Scientist: What is the target?

Colleague: It is Cas2, a CRISPR-associated endoribonuclease from Cyanophyceae, possibly just one domain. The site combines helical surfaces, neighbouring strands and loops.

Scientist: The target sequence is: MTNKTLYLVCYDIVQDSRRNRVSKLLEAYGCRVQKSVFEILAAKSQYDKLKQKLEKMLNLDEDQLRFYIIPEHSRSKTLILGIQPDFYVDDTAFII

The starting antibody Fv, numbered sequentially along each chain, is: VH: EVQLVESGGGLVQPGGSLRLSCATSGFTFSDYAMSWVRQPPGKALEWLGFIGNKLADYTTEYSASVKGRFSISRDNSQSILYLQMNTLRAEDSATYYCARIDNSISAIDYWGQGTSVTVSS VL: DIVMTQSPSSLAVSAGEKVTMSCKSSQSLGFFDSPKKPLAWYQQKPGQSPKLLIYWTSTRYSGVPDRFTGSGSGTDFTLTINGVQAEDLAVYYCKQSYNGHTFGGGTKLELK

Structure prediction before any mutation:
């Protein structure tokens, strides 16, 4: 039995290389759902580790990253409009 | 070329232990999460667990069916993945596959050839 | 745990036919109902290891022929083969990787 919480992680990171590193870290913990948005299903200890790593990576003077806790009962209330684009980060278009 | 080569399978008595190895090459091992997947003869694939990459601090997760009996570890200096199997039962008889996970696609992108484990009294 | 249910368990087709197989998850594979869920399809030919066909619901892996098409919405996912060929005889597995990791039971594709 896992005691996991669903986090929605949204970020606006100024520097391209730092944004790519944060993206790679988040991919190791969860699933991308938009260009700069991840769903992270994690136990408290995993969340604490992820938070600590992100605090070290971010430039707190210019970057912003938010965790939102999503209750289980809210899942059926989500409205999604439009088409999800491919998950490209604009600064990484050269490789993909 | 990415290669995953399992070894260590064989015949073992119920209640016994066995350690499987997966030698890897052709990629930076510490960058990838790794997994073990088994398949009993004529049956479906069953995910057993994974071990995360360096970014995830090599954390492990296990399926309920093996949690507490099986242990996944990795030797990042030798690029070897391990599966330690304890308290083996007849239902653990299967082909065991080493699998590489690409986190960016949330999927297994390479599989080994498998090694056979038979648990028989 | 998320249970993945595949149907049918087997089917037999003639070469050139279009086939569709189903994979259903017991719960949503994400908070957003997006077309790009962490749902993959694997092909296992007789006597071989599995190999990746489709990831993120509908994205073909490198080298996979475009006769293979993945789709899905909500909890319902589909693999379609447009014009089955002899080399497509295999068991096909879906797998979710949103909460834990779970394979479906497989769909065996046979020739008539």
């Amino acid at each position: 039995m896992t005691n996991k919480t669903l986090y929605l992680v949204c970020y606006d990171i100024v520097q391209d290389s730092r944004r790519n590193r944060v993206s790679k870290l988040l991919e190791a913990y969860g699933c991308r759902v938009q260009k700069s948005v991840f769903e992270i299903l994690a136990a408290k200890s995993q969340y604490d580790k992820l938070k600590q790593k992100l605090e070290k990576m971010l430039n707190l003077d210019e970057d912003q990253l938010r965790f939102y806790i999503i209750p289980e009962h809210s899942r059926s209330k989500t409205l999604i409009l439009g088409i999800q684009p491919d998950f490209y980060v604009d600064d990484t278009a050269f490789i993909i | 070329e990415v290669q995953l080569v399992e070894s260590g399978g064989g015949l073992v008595q119920p209640g016994g232990s066995l350690r499987l190895s997966c030698a890897t090459s052709g990629f930076t091992f510490s960058d990838y999460a790794m997994s073990w997947v088994r398949q009993p003869p004529g049956k479906a694939l069953e995910w057993l667990g994974f071990i995360g990459n360096k970014l995830a601090d090599y954390t492990t997760e296990y399926s309920a069916s093996v949690k507490g009996r099986f242990s996944i570890s990795r030797d990042n200096s030798q690029s070897i993945l391990y599966l330690q199997m304890n308290t083996l039962r007849a239902e653990d008889s299967a082909t065991y596959y080493c699998a590489r996970i690409d986190n960016s696609i949330s999927a297994i992108d390479y599989w080994g050839q498998g090694t056979s484990v038979t648990v028989s009294s | 745990d998320i249970v993945m249910t595949q149907s049918p368990s087997s089917l037999a087709v003639s070469a050139g036919e279009k086939v569709t197989m189903s994979c259903k998850s017991s719960q949503s594979l994400g908070f957003f109902d997006s077309p790009k869920k962490p749902l993959a399809w694997y092909q296992q030919k007789p006597g071989q290891s599995p190999k990746l066909l489709i990831y993120w619901t509908s994205t073909r892996y490198s080298g996979v022929p475009d006769r293979f098409t993945g789709s899905g919405s909500g909890t319902d996912f589909t693999l379609t083969i447009n014009g089955v060929q002899a080399e497509d005889l295999a068991v096909y597995y879906c797998k979710q990787s949103y909460n834990g990791h779970t394979f479906g039971g497989g769909t065996k594709l046979e020739l008539k």

Colleague: All structures and outcomes here are model predictions, untested by experiment. Each variant is compared with the template, the best design so far.

Scientist: What does VL p.Phe31Tyr do? This CDR-L1 ring rests against target Leu6, Glu39, Ile70, Ser74, Arg75 and Thr78.

Colleague: It is predicted to be harmless. Tyrosine hydrogen-bonds to Ser74's backbone but loses packing on Glu39 and Thr78, perhaps an even trade.

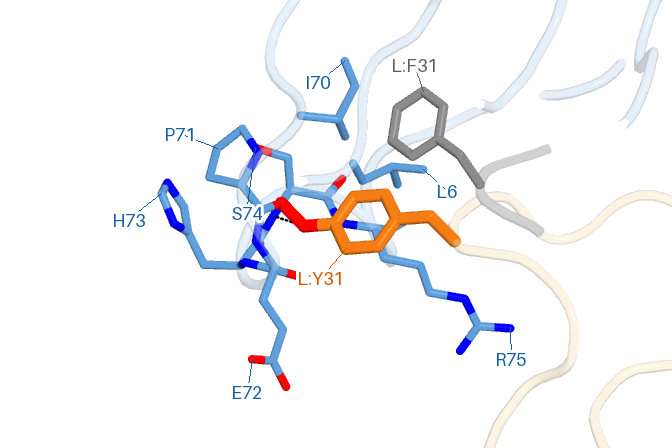
VL p.Phe31Tyr near target Leu6, Ile70, Ser74 and Arg75, with the old side chain gray, the new orange and target residues blue. Only one of the repeated predictions is pictured each time, with dashes for its possible hydrogen bonds; the description keeps to bonds found in a majority of the models.

Scientist: And neighbouring VL p.Gly30Ser, where glycine only grazes target Glu39?

Colleague: The score is essentially unchanged. Serine remains just as peripheral.

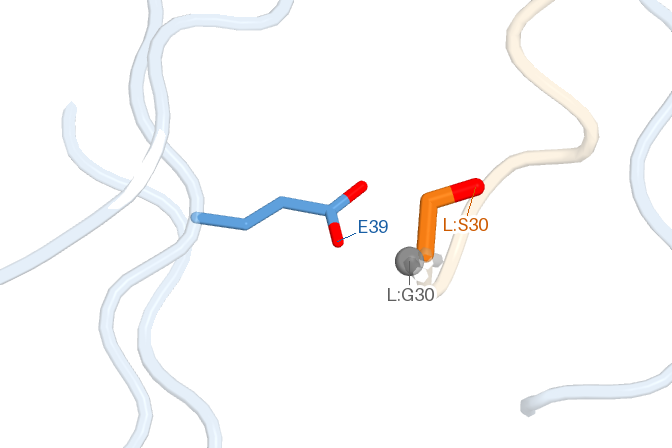
VL p.Gly30Ser beside target Glu39.

Scientist: Consider VH p.Leu55Val + p.Asp57His, in CDR-H2. Leu55 lies against the target's helical Lys24 and Leu25, and its backbone hydrogen-bonds to target Lys53, Asp57's salt-bridge partner.

Colleague: That is inferior by the score, with no reliable pose. Valine's shorter reach or the lost negative charge could be responsible.

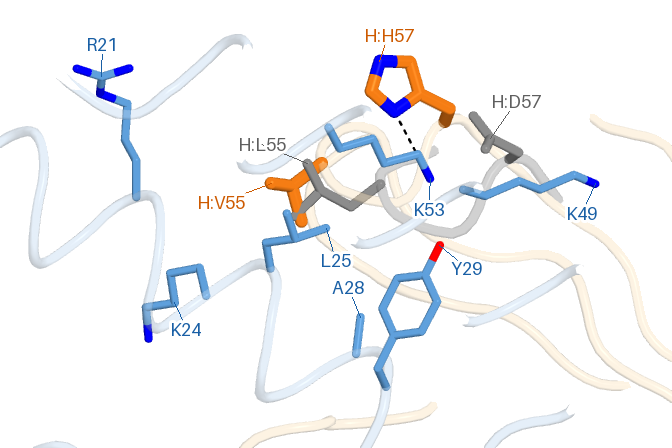
VH p.Leu55Val + p.Asp57His near target Lys24, Leu25 and Lys53.

Scientist: What about VL p.Trp56Phe? This CDR-L2 tryptophan has no consistent target contact.

Colleague: It is predicted to be harmless, probably because neither ring engages steadily. Elsewhere, VL Tyr98 trades its hydrogen bond with target Glu39 for packing on Leu41.

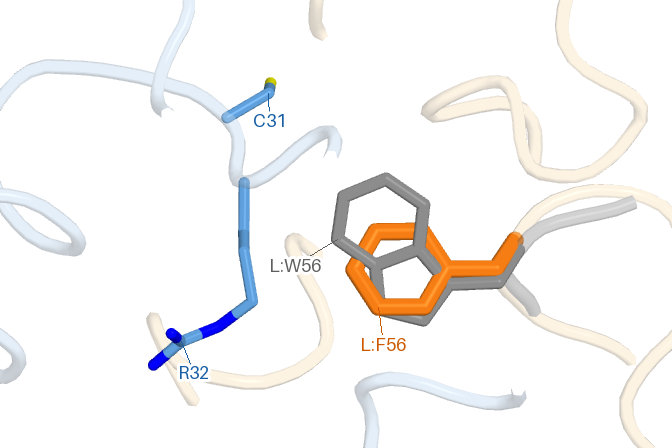
VL p.Trp56Phe near target Cys31 and Arg32.

Scientist: How does VL p.Phe32Asn fare? The ring covers target Leu8, Val33, Thr78 and Ile80, while its backbone bonds to Glu39.

Colleague: It scores level with the template. Asparagine hydrogen-bonds to Glu39 and still meets Thr78 and Ile80, while VL Phe31 picks up Leu8, possibly compensating.

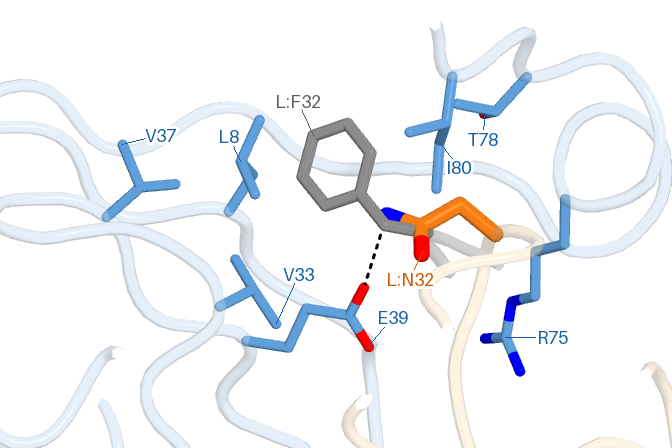
VL p.Phe32Asn among target Leu8, Val33, Glu39, Thr78 and Ile80.

Scientist: And VL p.Phe31Tyr + p.Pro35Ser? Phe31 sits by target Leu6 and Ile70, and Pro35 leans on Gln84 in a target loop.

Colleague: The pair is predicted to be harmless. Tyrosine now hydrogen-bonds to Thr78. Ser35 hardly reaches Gln84, but VL Ser34 bonds to it, which may offset the loss.

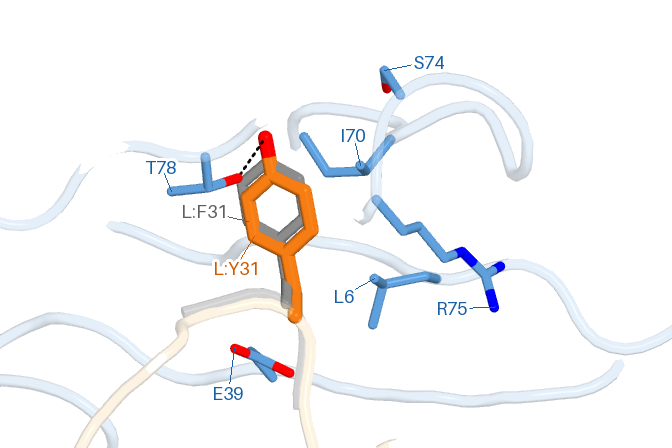
VL p.Phe31Tyr among target Leu6, Glu39, Ile70 and Thr78.

Scientist: What of VH p.Asn103Val + VL p.Asn99Ser? In CDR-H3, Asn103 contacts target Glu27 and Ala28; in CDR-L3, Asn99 contacts Leu41.

Colleague: That is far inferior by the score, and the pose becomes uncertain. Branched valine may fit the helix poorly, or serine may fall short of Leu41; their effects cannot be separated.

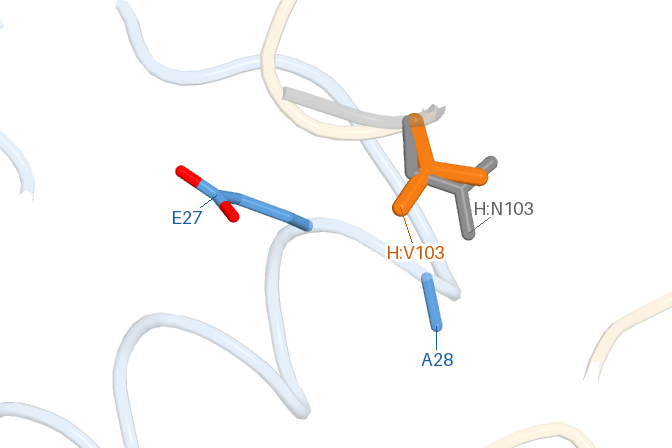
VH p.Asn103Val beside target Glu27 and Ala28.

Scientist: How about VL p.Phe32Leu, replacing the ring on target Leu8, Val33, Thr78 and Ile80?

Colleague: The score barely moves. Leucine keeps those contacts except Thr78, along with the backbone bond to Glu39. As with asparagine, the ring appears dispensable.

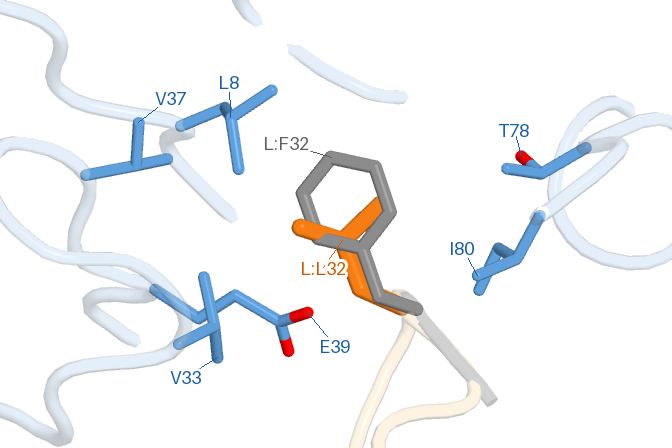
VL p.Phe32Leu among target Leu8, Val33, Glu39 and Ile80.

Scientist: What happens with VH p.Asp57Ile, at the salt bridge to target Lys53?

Colleague: It is predicted to be very harmful, leaving no dependable pose. Isoleucine cannot pair with lysine's positive charge, so the bridge probably helps anchor this loop.

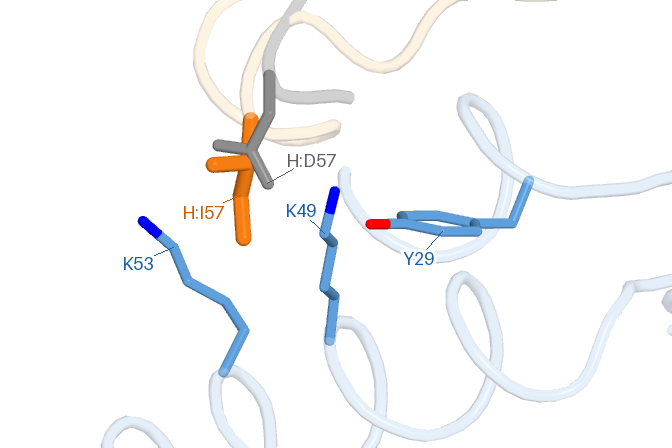
VH p.Asp57Ile near target Tyr29, Lys49 and Lys53.

Scientist: And VH p.Leu55Lys + VL p.Tyr98Ile? Leu55 rests on target Lys24 and Leu25, and Tyr98 in CDR-L3 hydrogen-bonds to Glu39.

Colleague: This variant is greatly inferior by the score and cannot be placed confidently. Lysine may be repelled by the target's nearby lysines, though losing the ring at VL 98 could also matter.

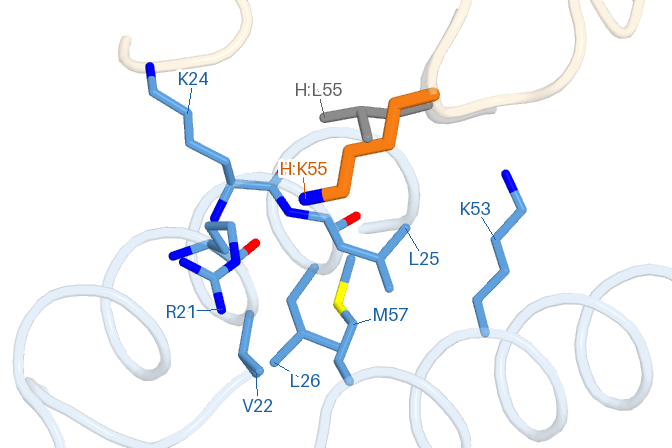
VH p.Leu55Lys near target Arg21, Lys24, Leu25 and Lys53, with the variant overlaid on the earlier design's pose.

Scientist: What about VH p.Gly52Arg + VL p.Tyr98Phe? Gly52 in CDR-H2 makes no lasting contact, and Tyr98 bonds to target Glu39.

Colleague: The pair is superior by the score and becomes the template. Arginine lies along target Ala28 and Tyr29 and hydrogen-bonds to Ala28's backbone. Phenylalanine gives up the Glu39 bond and settles on Leu6 and Leu41, nonpolar strand residues suited to a plain ring. Either edit, or both, may explain the gain.

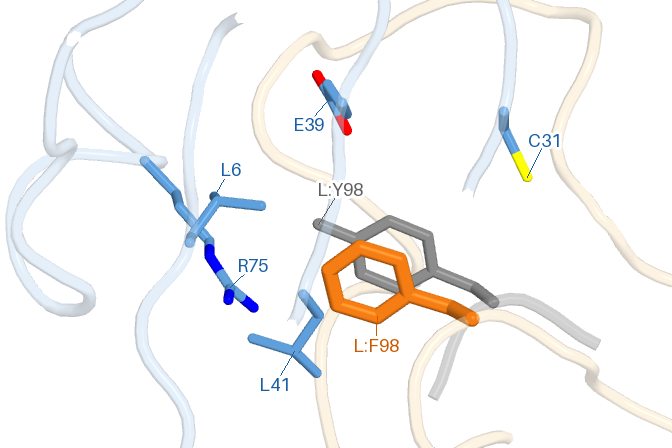
VL p.Tyr98Phe near target Leu6, Glu39 and Leu41.

Scientist: How does VH p.Asp57Glu + VL p.Ser34Tyr compare? Asp57 packs and pairs with target Lys53, while Ser34 in CDR-L1 skims Ile80 and Gln84.

Colleague: It is predicted to be harmful. Glutamate keeps the bridge without the packing, and tyrosine contacts Val33 and Ile80 and bonds to Glu39. But VH Leu55 loses its bond to Lys53, VL Phe31 leaves Thr78, and VL Phe98 leaves Leu6. The larger side chains may displace useful neighbours.

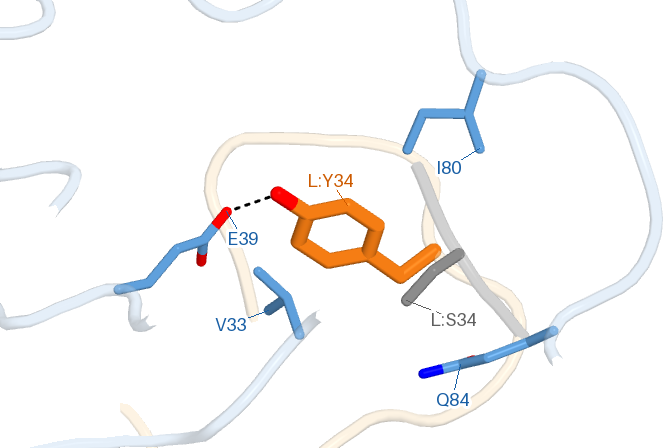
VL p.Ser34Tyr among target Val33, Glu39, Ile80 and Gln84.

Scientist: And VL p.Phe32Arg? The ring now contacts target Leu8, Val33, Glu39, Thr78 and Ile80.

Colleague: It is superior by the score and is carried forward. Arginine leaves that patch, packs on Ser76 and forms a backbone-to-backbone hydrogen bond with Arg75. VL Phe31 gains Ile80 and VL Pro35 gains Gln84. Arginine forms no salt bridge, so a reseated loop is the likelier explanation.

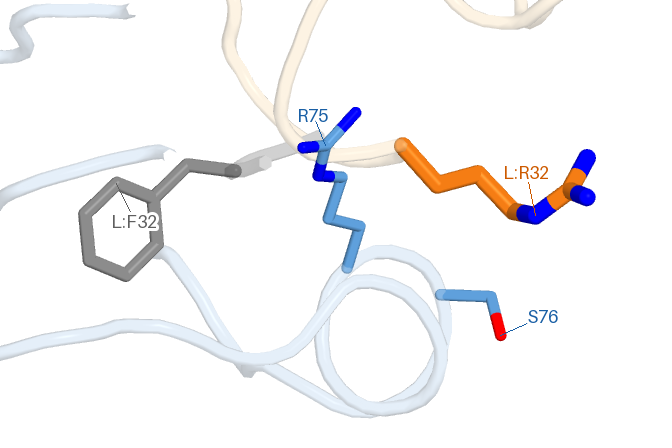
VL p.Phe32Arg beside target Arg75 and Ser76, with the old binder overlaid on the new pose.

Scientist: What does VL p.Asp33Leu do next door, where aspartate brushes target Thr78, Leu79 and Ile80?

Colleague: It is inferior by the score. Leucine reaches Leu8 and Thr78, but VL Phe31 shifts from Ile80 to Leu8 and VL Pro35 loses Ile83. The added hydrophobic contact may unsettle the loop.

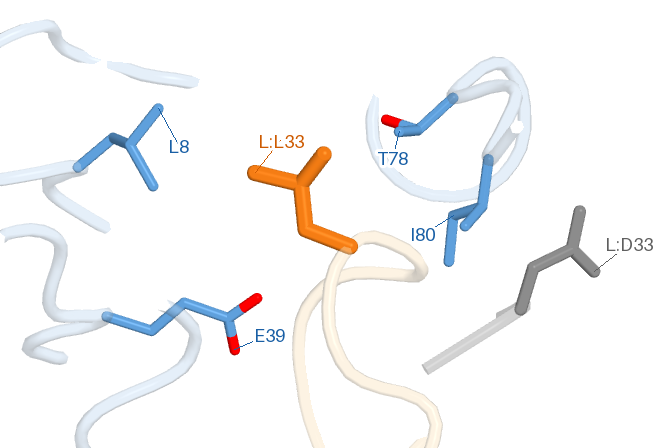
VL p.Asp33Leu among target Leu8, Thr78 and Ile80, with the old binder overlaid on the new pose.

Scientist: And VH p.Thr59Tyr? This CDR-H2 threonine lightly touches target Tyr29 and Lys49.

Colleague: It is predicted to be strongly harmful. The antibody adopts a different pose, with tyrosine against Gln46, suggesting the ring does not fit the previous arrangement.

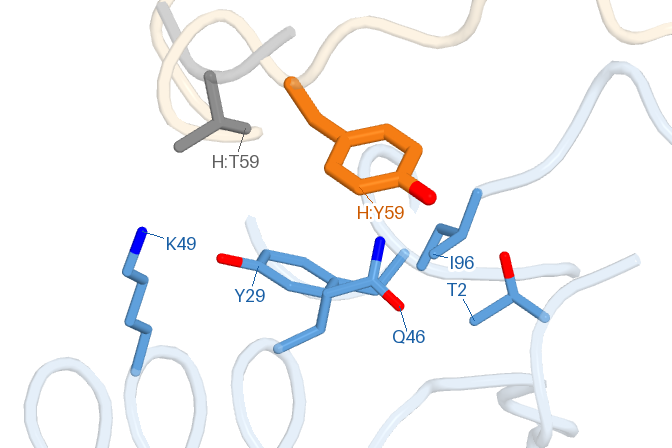
VH p.Thr59Tyr near target Tyr29, Gln46 and Lys49.

Scientist: What about VH p.Ser104Ala, in CDR-H3, where serine scarcely meets target Glu27 and Tyr88?

Colleague: It is predicted to be helpful and joins the template. Alanine touches them just as lightly, so the contacts do not explain the gain.

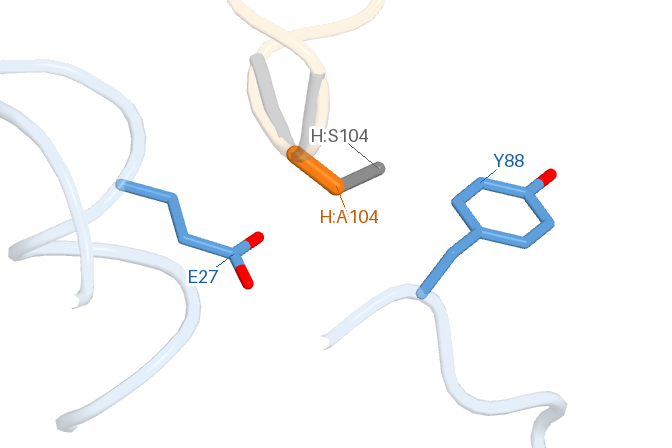
VH p.Ser104Ala near target Glu27 and Tyr88.

Scientist: Which design is best overall?

Colleague: The one carrying VH p.Gly52Arg + p.Ser104Ala and VL p.Phe32Arg + p.Tyr98Phe. It is far superior to the start by the score, with a confidently predicted interface.

Its sequence is: VH: EVQLVESGGGLVQPGGSLRLSCATSGFTFSDYAMSWVRQPPGKALEWLGFIRNKLADYTTEYSASVKGRFSISRDNSQSILYLQMNTLRAEDSATYYCARIDNAISAIDYWGQGTSVTVSS VL: DIVMTQSPSSLAVSAGEKVTMSCKSSQSLGFRDSPKKPLAWYQQKPGQSPKLLIYWTSTRYSGVPDRFTGSGSGTDFTLTINGVQAEDLAVYYCKQSFNGHTFGGGTKLELK

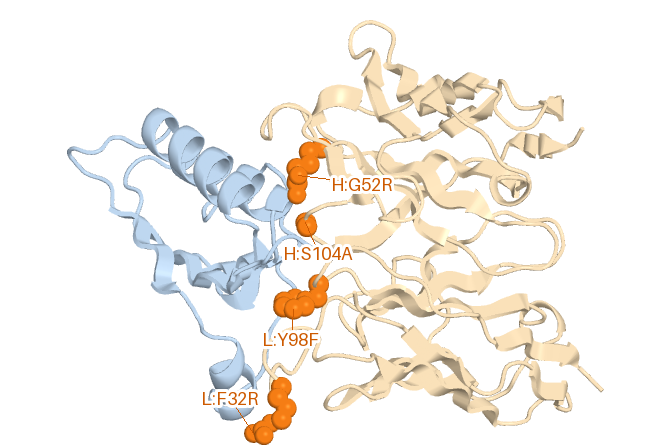
The final complex, with the target pale blue, the binder pale orange and side chains differing from the start as orange spheres.

Scientist: So what does this target want from a binder?

Colleague: On the target's helices, the predictions favor aspartate at VH 57 against Lys53. They also support Leu55 on Lys24 and Leu25, Arg52 on Ala28 and Tyr29, and Asn103 on Glu27 and Ala28, though these VH residues are only edited in pairs. Alanine is preferred to serine at VH 104.

Toward the strands, they favor an aromatic ring at VL 31 against target Leu6 and Ile70, and support VL Phe98 and Asn99 around Leu41. VL 32 tolerates varied side chains but does best as arginine beside Arg75 and Ser76. VL Lys36, never edited, pairs with target Asp86.

The predictions disfavor removing the charge at VH 57, a bulky ring at VH 59 and leucine at VL 33. Be wary of lysine at VH 55, and of enlarging a side chain when its new contacts cost its neighbours theirs.